A binder at this site faced a mixed surface, where greasy side chains lay among lysine, arginine and stretches of backbone. Covering such a surface means displacing water from nonpolar groups without leaving polar ones stranded. The target was the small ribosomal subunit protein bS16, and the binder was a helical minibinder of 91 residues. All structures and binding changes described here were predicted by computation, not observed.

Target sequence: MAVKIRLKRIGRHKHASYRIVVADSRSPRDGRFIQEIGIYQPVQEANTPALVRLDHEAAKKWLKVGAQPTDTVKNIFKKQGLYKEIREEKEEV

Starting binder: SEEEEDLLLSAAELRRKIERKAKEIIERASKSPKNRRTKEKAQALVEIAQDIAASGQPEEEIKSGFRTLPVLLRRLARALPRAEAEEAANQ

The predicted pose of the binder on its target:
């Protein structure tokens, strides 16, 4: 079974916005996902950095159970320090 | 099918089923340190169910999010028989 962590586009083409979602690739095509774990808005305007809101604890739980992030989501996780957090937690336990 | 039967359960009933299945896996996995990863995965799935339940979403959204969890737990449970068989063979 494959569980993916991917971006789901929301918003207008000029102001792209994405949900970071966990979805089962085997699920029926009802358009449902298992859980939304964040929001990603690429650079929107000058002088405004990209917005990322990520539930780090939810992301770590899903990675632990084998969810496969897309390349774009992996980059978001890396910039958020998620893999560093995981590594440091394993050293203590 | 189990998935079809689960459609008849309330979100609370489905959550209790998920937690019961995970508890069984955790207990079996705790018999050997070789199963630590499977134990940790089962614990993570319980926490994921708690996160989904706490989302504030309507019951149908919560049930939709729960739908895959029993399948993931069944996969974890299948991993335990191999680890236990290897351990027994080494004794």
């Amino acid at each position: 079974m494959a569980v993916k962590i991917r971006l789901k586009r929301i918003g207008r083409h000029k102001h792209a916005s994405y949900r970071i979602v966990v979805a089962d690739s085997r699920s029926p095509r009802d358009g449902r996902f298992i859980q939304e774990i964040g929001i990603y808005q690429p650079v929107q305007e000058a002088n405004t950095p990209a917005l990322v809101r990520l539930d780090h604890e939810a992301a770590k739980k899903w990675l632990k159970v084998g969810a496969q992030p897309t390349d774009t989501v992996k980059n978001i996780f890396k910039k958020q320090g998620l893999y560093k957090e995981i590594r440091e937690e394993k050293e203590e336990v | 099918s189990e998935e079809e039967e689960d459609l008849l359960l309330s979100a609370a009933e489905l959550r209790r089923k998920i937690e019961r299945k995970a508890k069984e896996i955790i207990e079996r996995a705790s018999k050997s340190p070789k199963n630590r990863r499977t134990k940790e995965k089962a614990q993570a799935l319980v926490e994921i169910a708690q996160d989904i339940a706490a989302s504030g979403q309507p019951e149908e959204e919560i049930k939709s999010g729960f739908r895959t969890l029993p399948v993931l737990l069944r996969r974890l449970a299948r991993a335990l028989p191999r680890a236990e068989a290897e351990e027994a063979a080494n004794q």

At the start, the binder's third helix lay against target K61, W62 and V65, on a helix, and reached Q35, on a strand. Its fourth helix covered target M1, V3 and I34 and also touched W62. Each step made one replacement in the best design so far, called the reference.

Bearing K41->M, the binder was predicted to hold the target less strongly. The third-helix lysine had only grazed target K64 and V65. Methionine settled against V65, but binder T68 lost touch with target M1 and binder R67 moved away from target R32. The local gain apparently did not pay for the disturbance elsewhere.

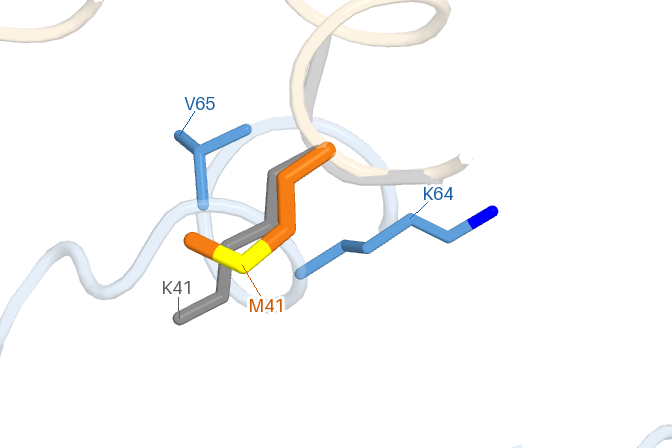
K41->M beside target K64 and V65, with the old side chain gray, the new one orange and target residues blue, as in the other close-ups. Throughout, dashed lines are the polar contacts of just the one model drawn; some don't hold up in repeat predictions, and the text doesn't count them.

With I52->K, also in the third helix, the modelled complex was far less stable. Isoleucine had rested on target Q35, whereas lysine hardly reached I34. New contacts formed elsewhere, including a salt bridge from binder R75 to target D24, but binder T68 and V71 both left target M1. A flexible, charged side chain probably seated the helices less well.

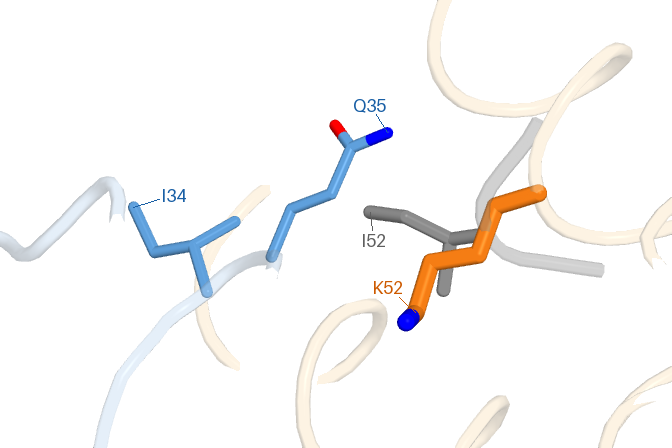
I52->K with target I34 and Q35.

Introducing T68->V in the fourth helix brought a predicted improvement in binding. Both residues lay against target M1 and I34, although binder L72 now lost contact with target W62. Valine is nearly threonine's shape, with a methyl in place of the hydroxyl, so it probably spared the cost of burying a polar group between greasy neighbors. This design became the reference.

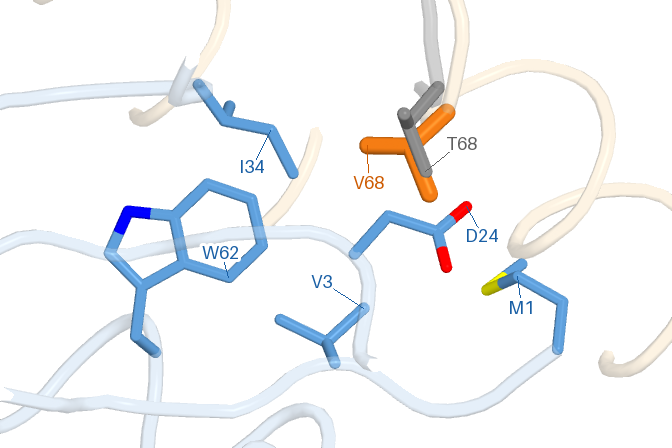
T68->V among target M1, V3, D24, I34 and W62.

Where V68->F was made, computed affinity slipped. The ring kept target I34 but exchanged M1 for D24, a poor partner for a nonpolar group. Added contacts from binder K41 to target V65 and binder L72 to target W62 did not compensate. The position seemed to suit a compact hydrophobe, and valine stayed.

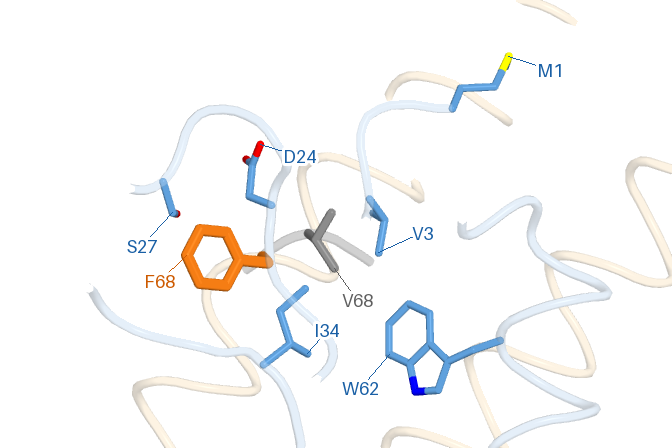
V68->F among target M1, V3, D24, S27, I34 and W62.

Next came G65->L, and the predicted verdict was a large loss. This fourth-helix glycine had just brushed target I34. With leucine, no reliable placement of the binder emerged, so crowding against the target's strand was only a plausible guess.

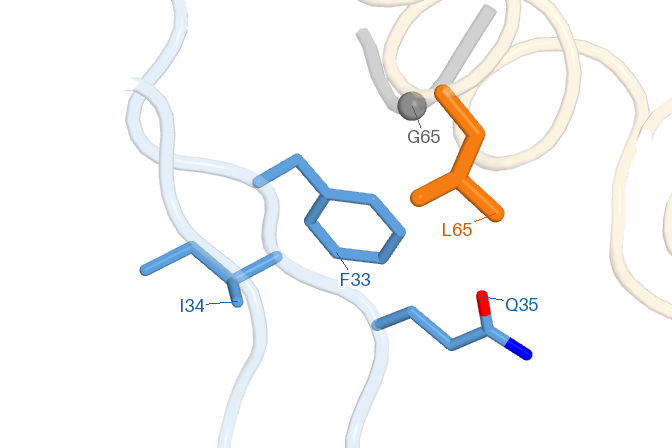
G65->L near target F33, I34 and Q35.

Carrying S64->T, one position earlier, the binder had essentially unchanged predicted strength. Serine had skimmed target R32, and threonine's extra methyl leaned on it more fully. Touching a flexible arginine may be worth little, and the reference kept serine.

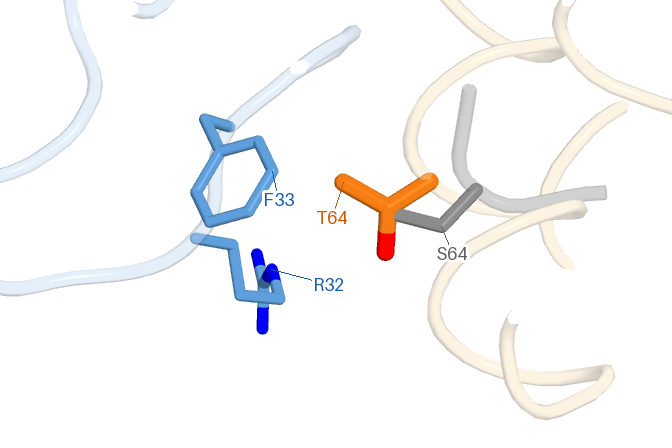
S64->T beside target R32 and F33.

Once the binder acquired E47->M, the complex was expected to be less stable. The third-helix glutamate had both lain along target K61 and formed a salt bridge with it. Methionine retained only the nonpolar contact, which suggested that the charge pairing mattered.

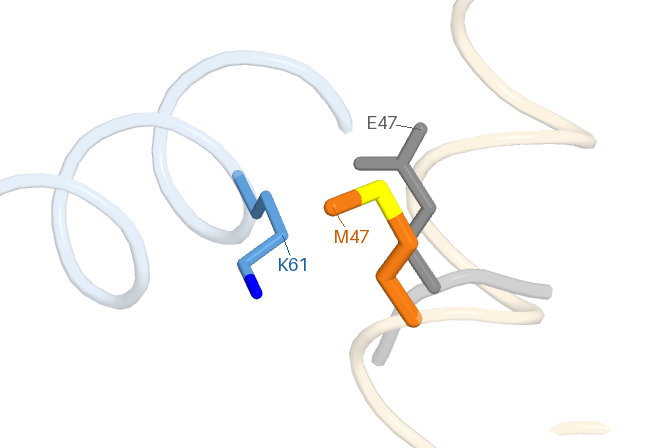
E47->M beside target K61.

Introducing A44->E, a turn back along that helix, gave a steep decline in predicted binding. Alanine had sat lightly by target K61, K64 and V65. Glutamate lay against K64 and made a salt bridge with it, so the contacts alone did not explain the loss. Perhaps stripping water from a carboxylate near V65 cost more than the pairing returned.

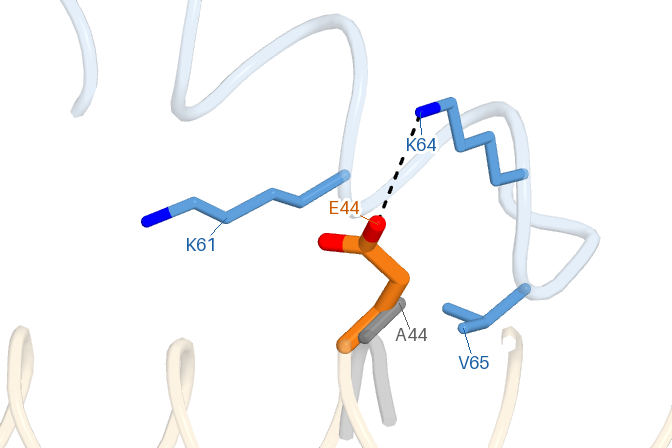
A44->E with target K61, K64 and V65.

Where I48->M was made, modelled affinity fell sharply. This third-helix isoleucine had nestled against target K61 and W62, but the variant could not be placed with any certainty. Methionine is also nonpolar, so the loss of a branched, less flexible shape may have been responsible.

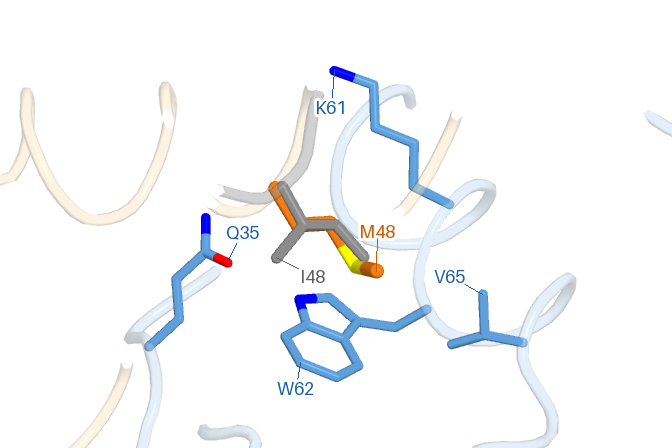
I48->M among target Q35, K61, W62 and V65.

I48->Y followed, and the computed verdict was a heavy loss. Again no trustworthy arrangement of the complex was found. A broad ring tipped with a hydroxyl presumably fitted poorly where isoleucine had met target K61 and W62.

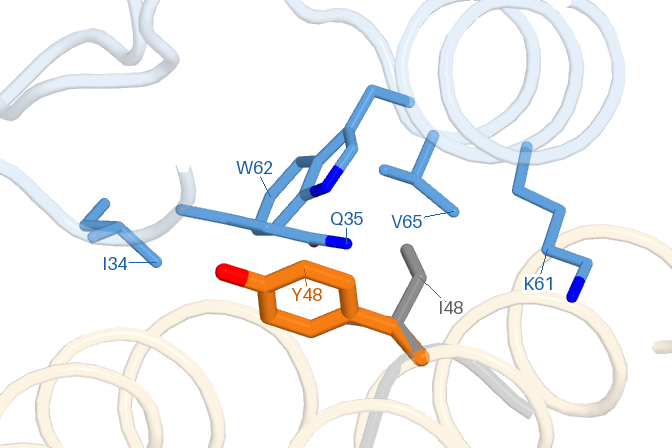
I48->Y, laid onto the earlier design's pose, with target I34, Q35, K61, W62 and V65.

Bearing I52->M, the binder was predicted to bind less strongly. In the current reference, isoleucine made only glancing contact with target I34 and Q35, and methionine pressed more closely on I34. Since lysine had also lost here, isoleucine's branched shape may have mattered more than reach.

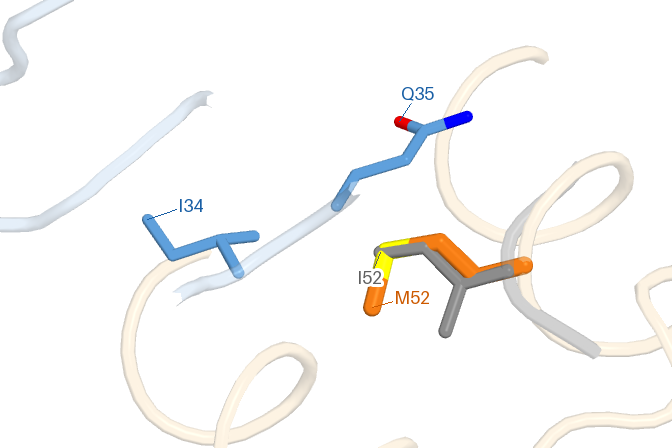
I52->M with target I34 and Q35.

With G65->A, the modelled complex was about as stable as before. The added methyl rested on target I34, which glycine had scarcely touched. Taken with the leucine result, this suggested room for a small side chain but little reward for filling it. Glycine was retained.

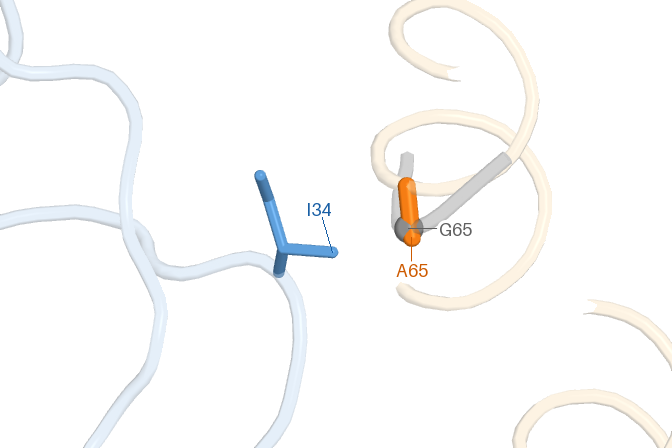
G65->A beside target I34.

Introducing L45->E in the third helix produced a large predicted decline. Leucine had covered target V65, while glutamate made only faint contact. The binder shifted on the target, and its V68 lost target M1. A carboxylate is ill suited to a valine's surface, and losing this nonpolar support probably unsettled the whole interface.

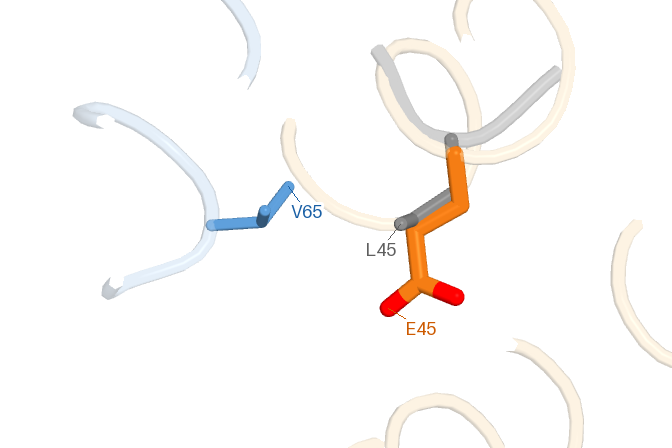
L45->E beside target V65.

Where Q57->R was made, in the loop between the third and fourth helices, predicted affinity climbed. Glutamine had made no lasting contact with the target. Arginine lay against target F33 and hydrogen-bonded to the backbone of F33 and I34. Its length and guanidinium donors likely let it reach backbone carbonyls, even on a positively charged target. This design, with V68 and R57, became the reference.

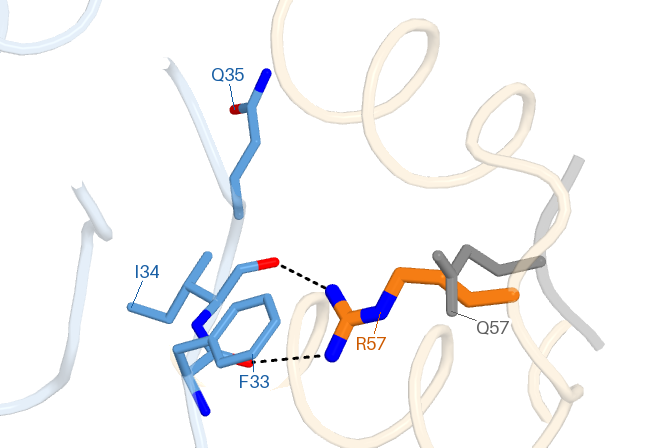
Q57->R with target F33, I34 and Q35.

R57->N came next, and the predicted verdict was a loss. The backbone hydrogen bonds and the contact with target F33 disappeared. Asparagine can donate hydrogen bonds too, but like glutamine it was probably too short, so arginine stayed.

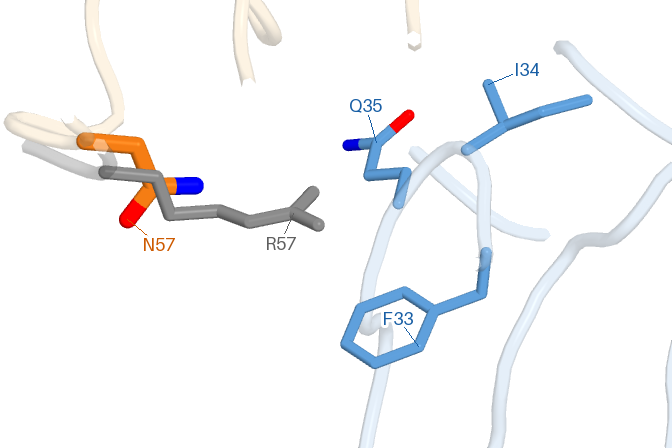
R57->N with target F33, I34 and Q35.

Carrying A44->I, the binder bound with much the same computed strength. Alanine now rested on target K61. Isoleucine added target K64 and V65, and binder K41 also met V65, yet this brought no clear benefit and was not kept. Because bulk was tolerated, glutamate's earlier loss more likely reflected its charge.

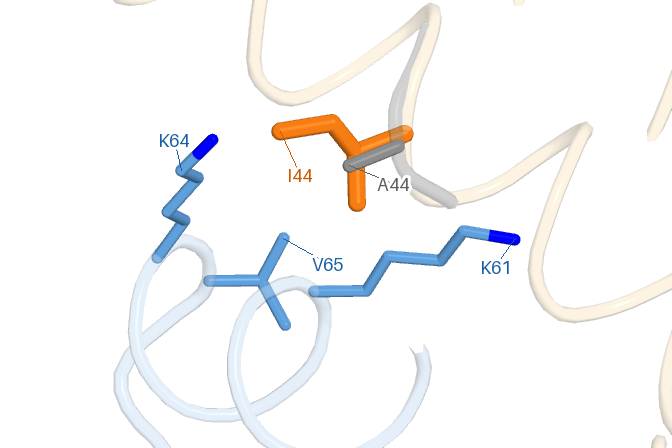
A44->I with target K61, K64 and V65.

Given I48->L, the complex was expected to remain about as stable. Leucine met target K61 and W62 just as isoleucine had. Set beside methionine and tyrosine, this pointed to a need for a branched aliphatic side chain of about this size. The reference kept isoleucine.

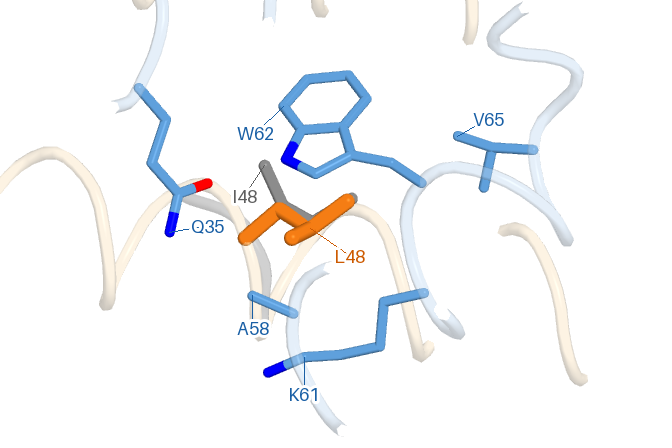
I48->L among target Q35, A58, K61, W62 and V65.

Introducing N90->Q brought no real shift in predicted binding. At the far end of the fourth helix, neither amide had a persistent target partner, and the replacement was not carried forward.

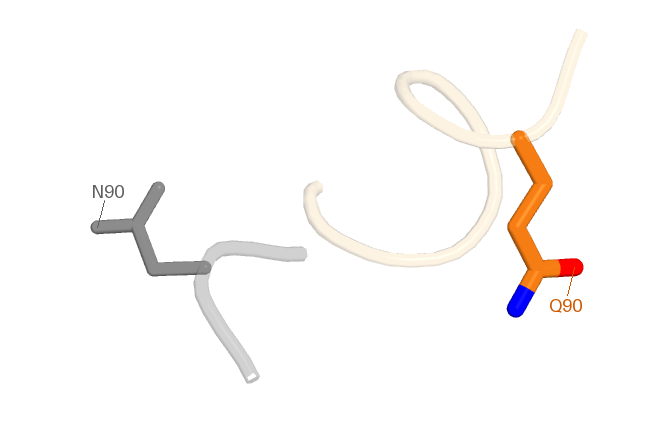
N90->Q, with the old binder laid onto the new pose and no target residue close enough to draw.

Where P70->I was made, modelled affinity was roughly preserved. Neither residue engaged the target steadily, although neighboring binder L69 gained contact with target W62. Removing a proline can relax a helix, but any such effect here gave no clear advantage, and proline stayed.

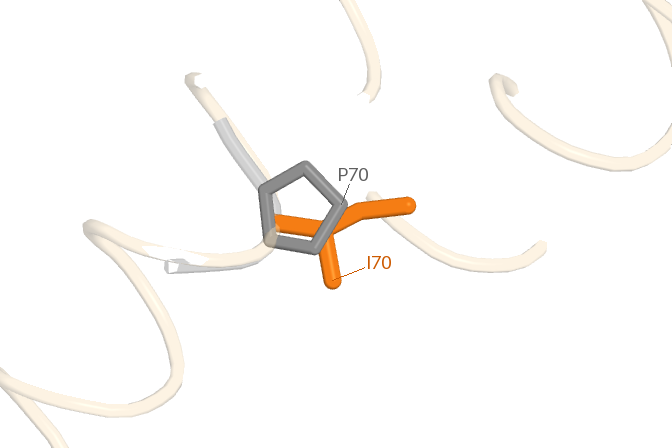
P70->I, with no target residue close enough to draw.

The best design overall carried just T68->V and Q57->R. It was predicted to bind far better than the starting binder, and its interface was modelled with confidence.

Final binder: SEEEEDLLLSAAELRRKIERKAKEIIERASKSPKNRRTKEKAQALVEIAQDIAASGRPEEEIKSGFRVLPVLLRRLARALPRAEAEEAANQ

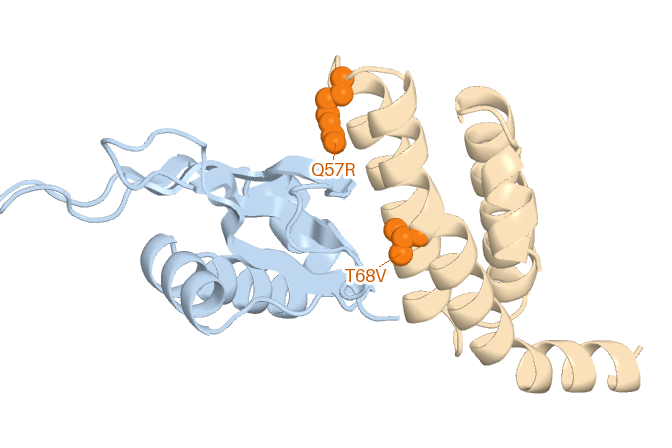
The final complex, with the target pale blue, the binder pale orange and the side chains changed from the start as orange spheres.

On the binder's third helix, the predictions favored leucine at 45 against target V65, isoleucine or leucine at 48 against target K61 and W62, and isoleucine at 52. They favored an acid at 47 paired with target K61, which binder D51 also bridged. In the loop, they favored arginine at 57, reaching the backbone of target F33 and I34. On the fourth helix, they favored a compact hydrophobe at 68 against target M1 and I34, with glycine or alanine at 65. Binder V71, L72 and R75 completed the interface around target M1 and V3, though they were never varied.

The predictions disfavored glutamate at binder positions 44 and 45, lysine at 52, bulky residues at 65 and 68, tyrosine at 48, and methionine at 41, 47, 48 and 52. An extra contact or salt bridge was no guarantee of a gain. What the predictions rewarded was well-fitted nonpolar packing, together with polar groups that could reach a suitable partner.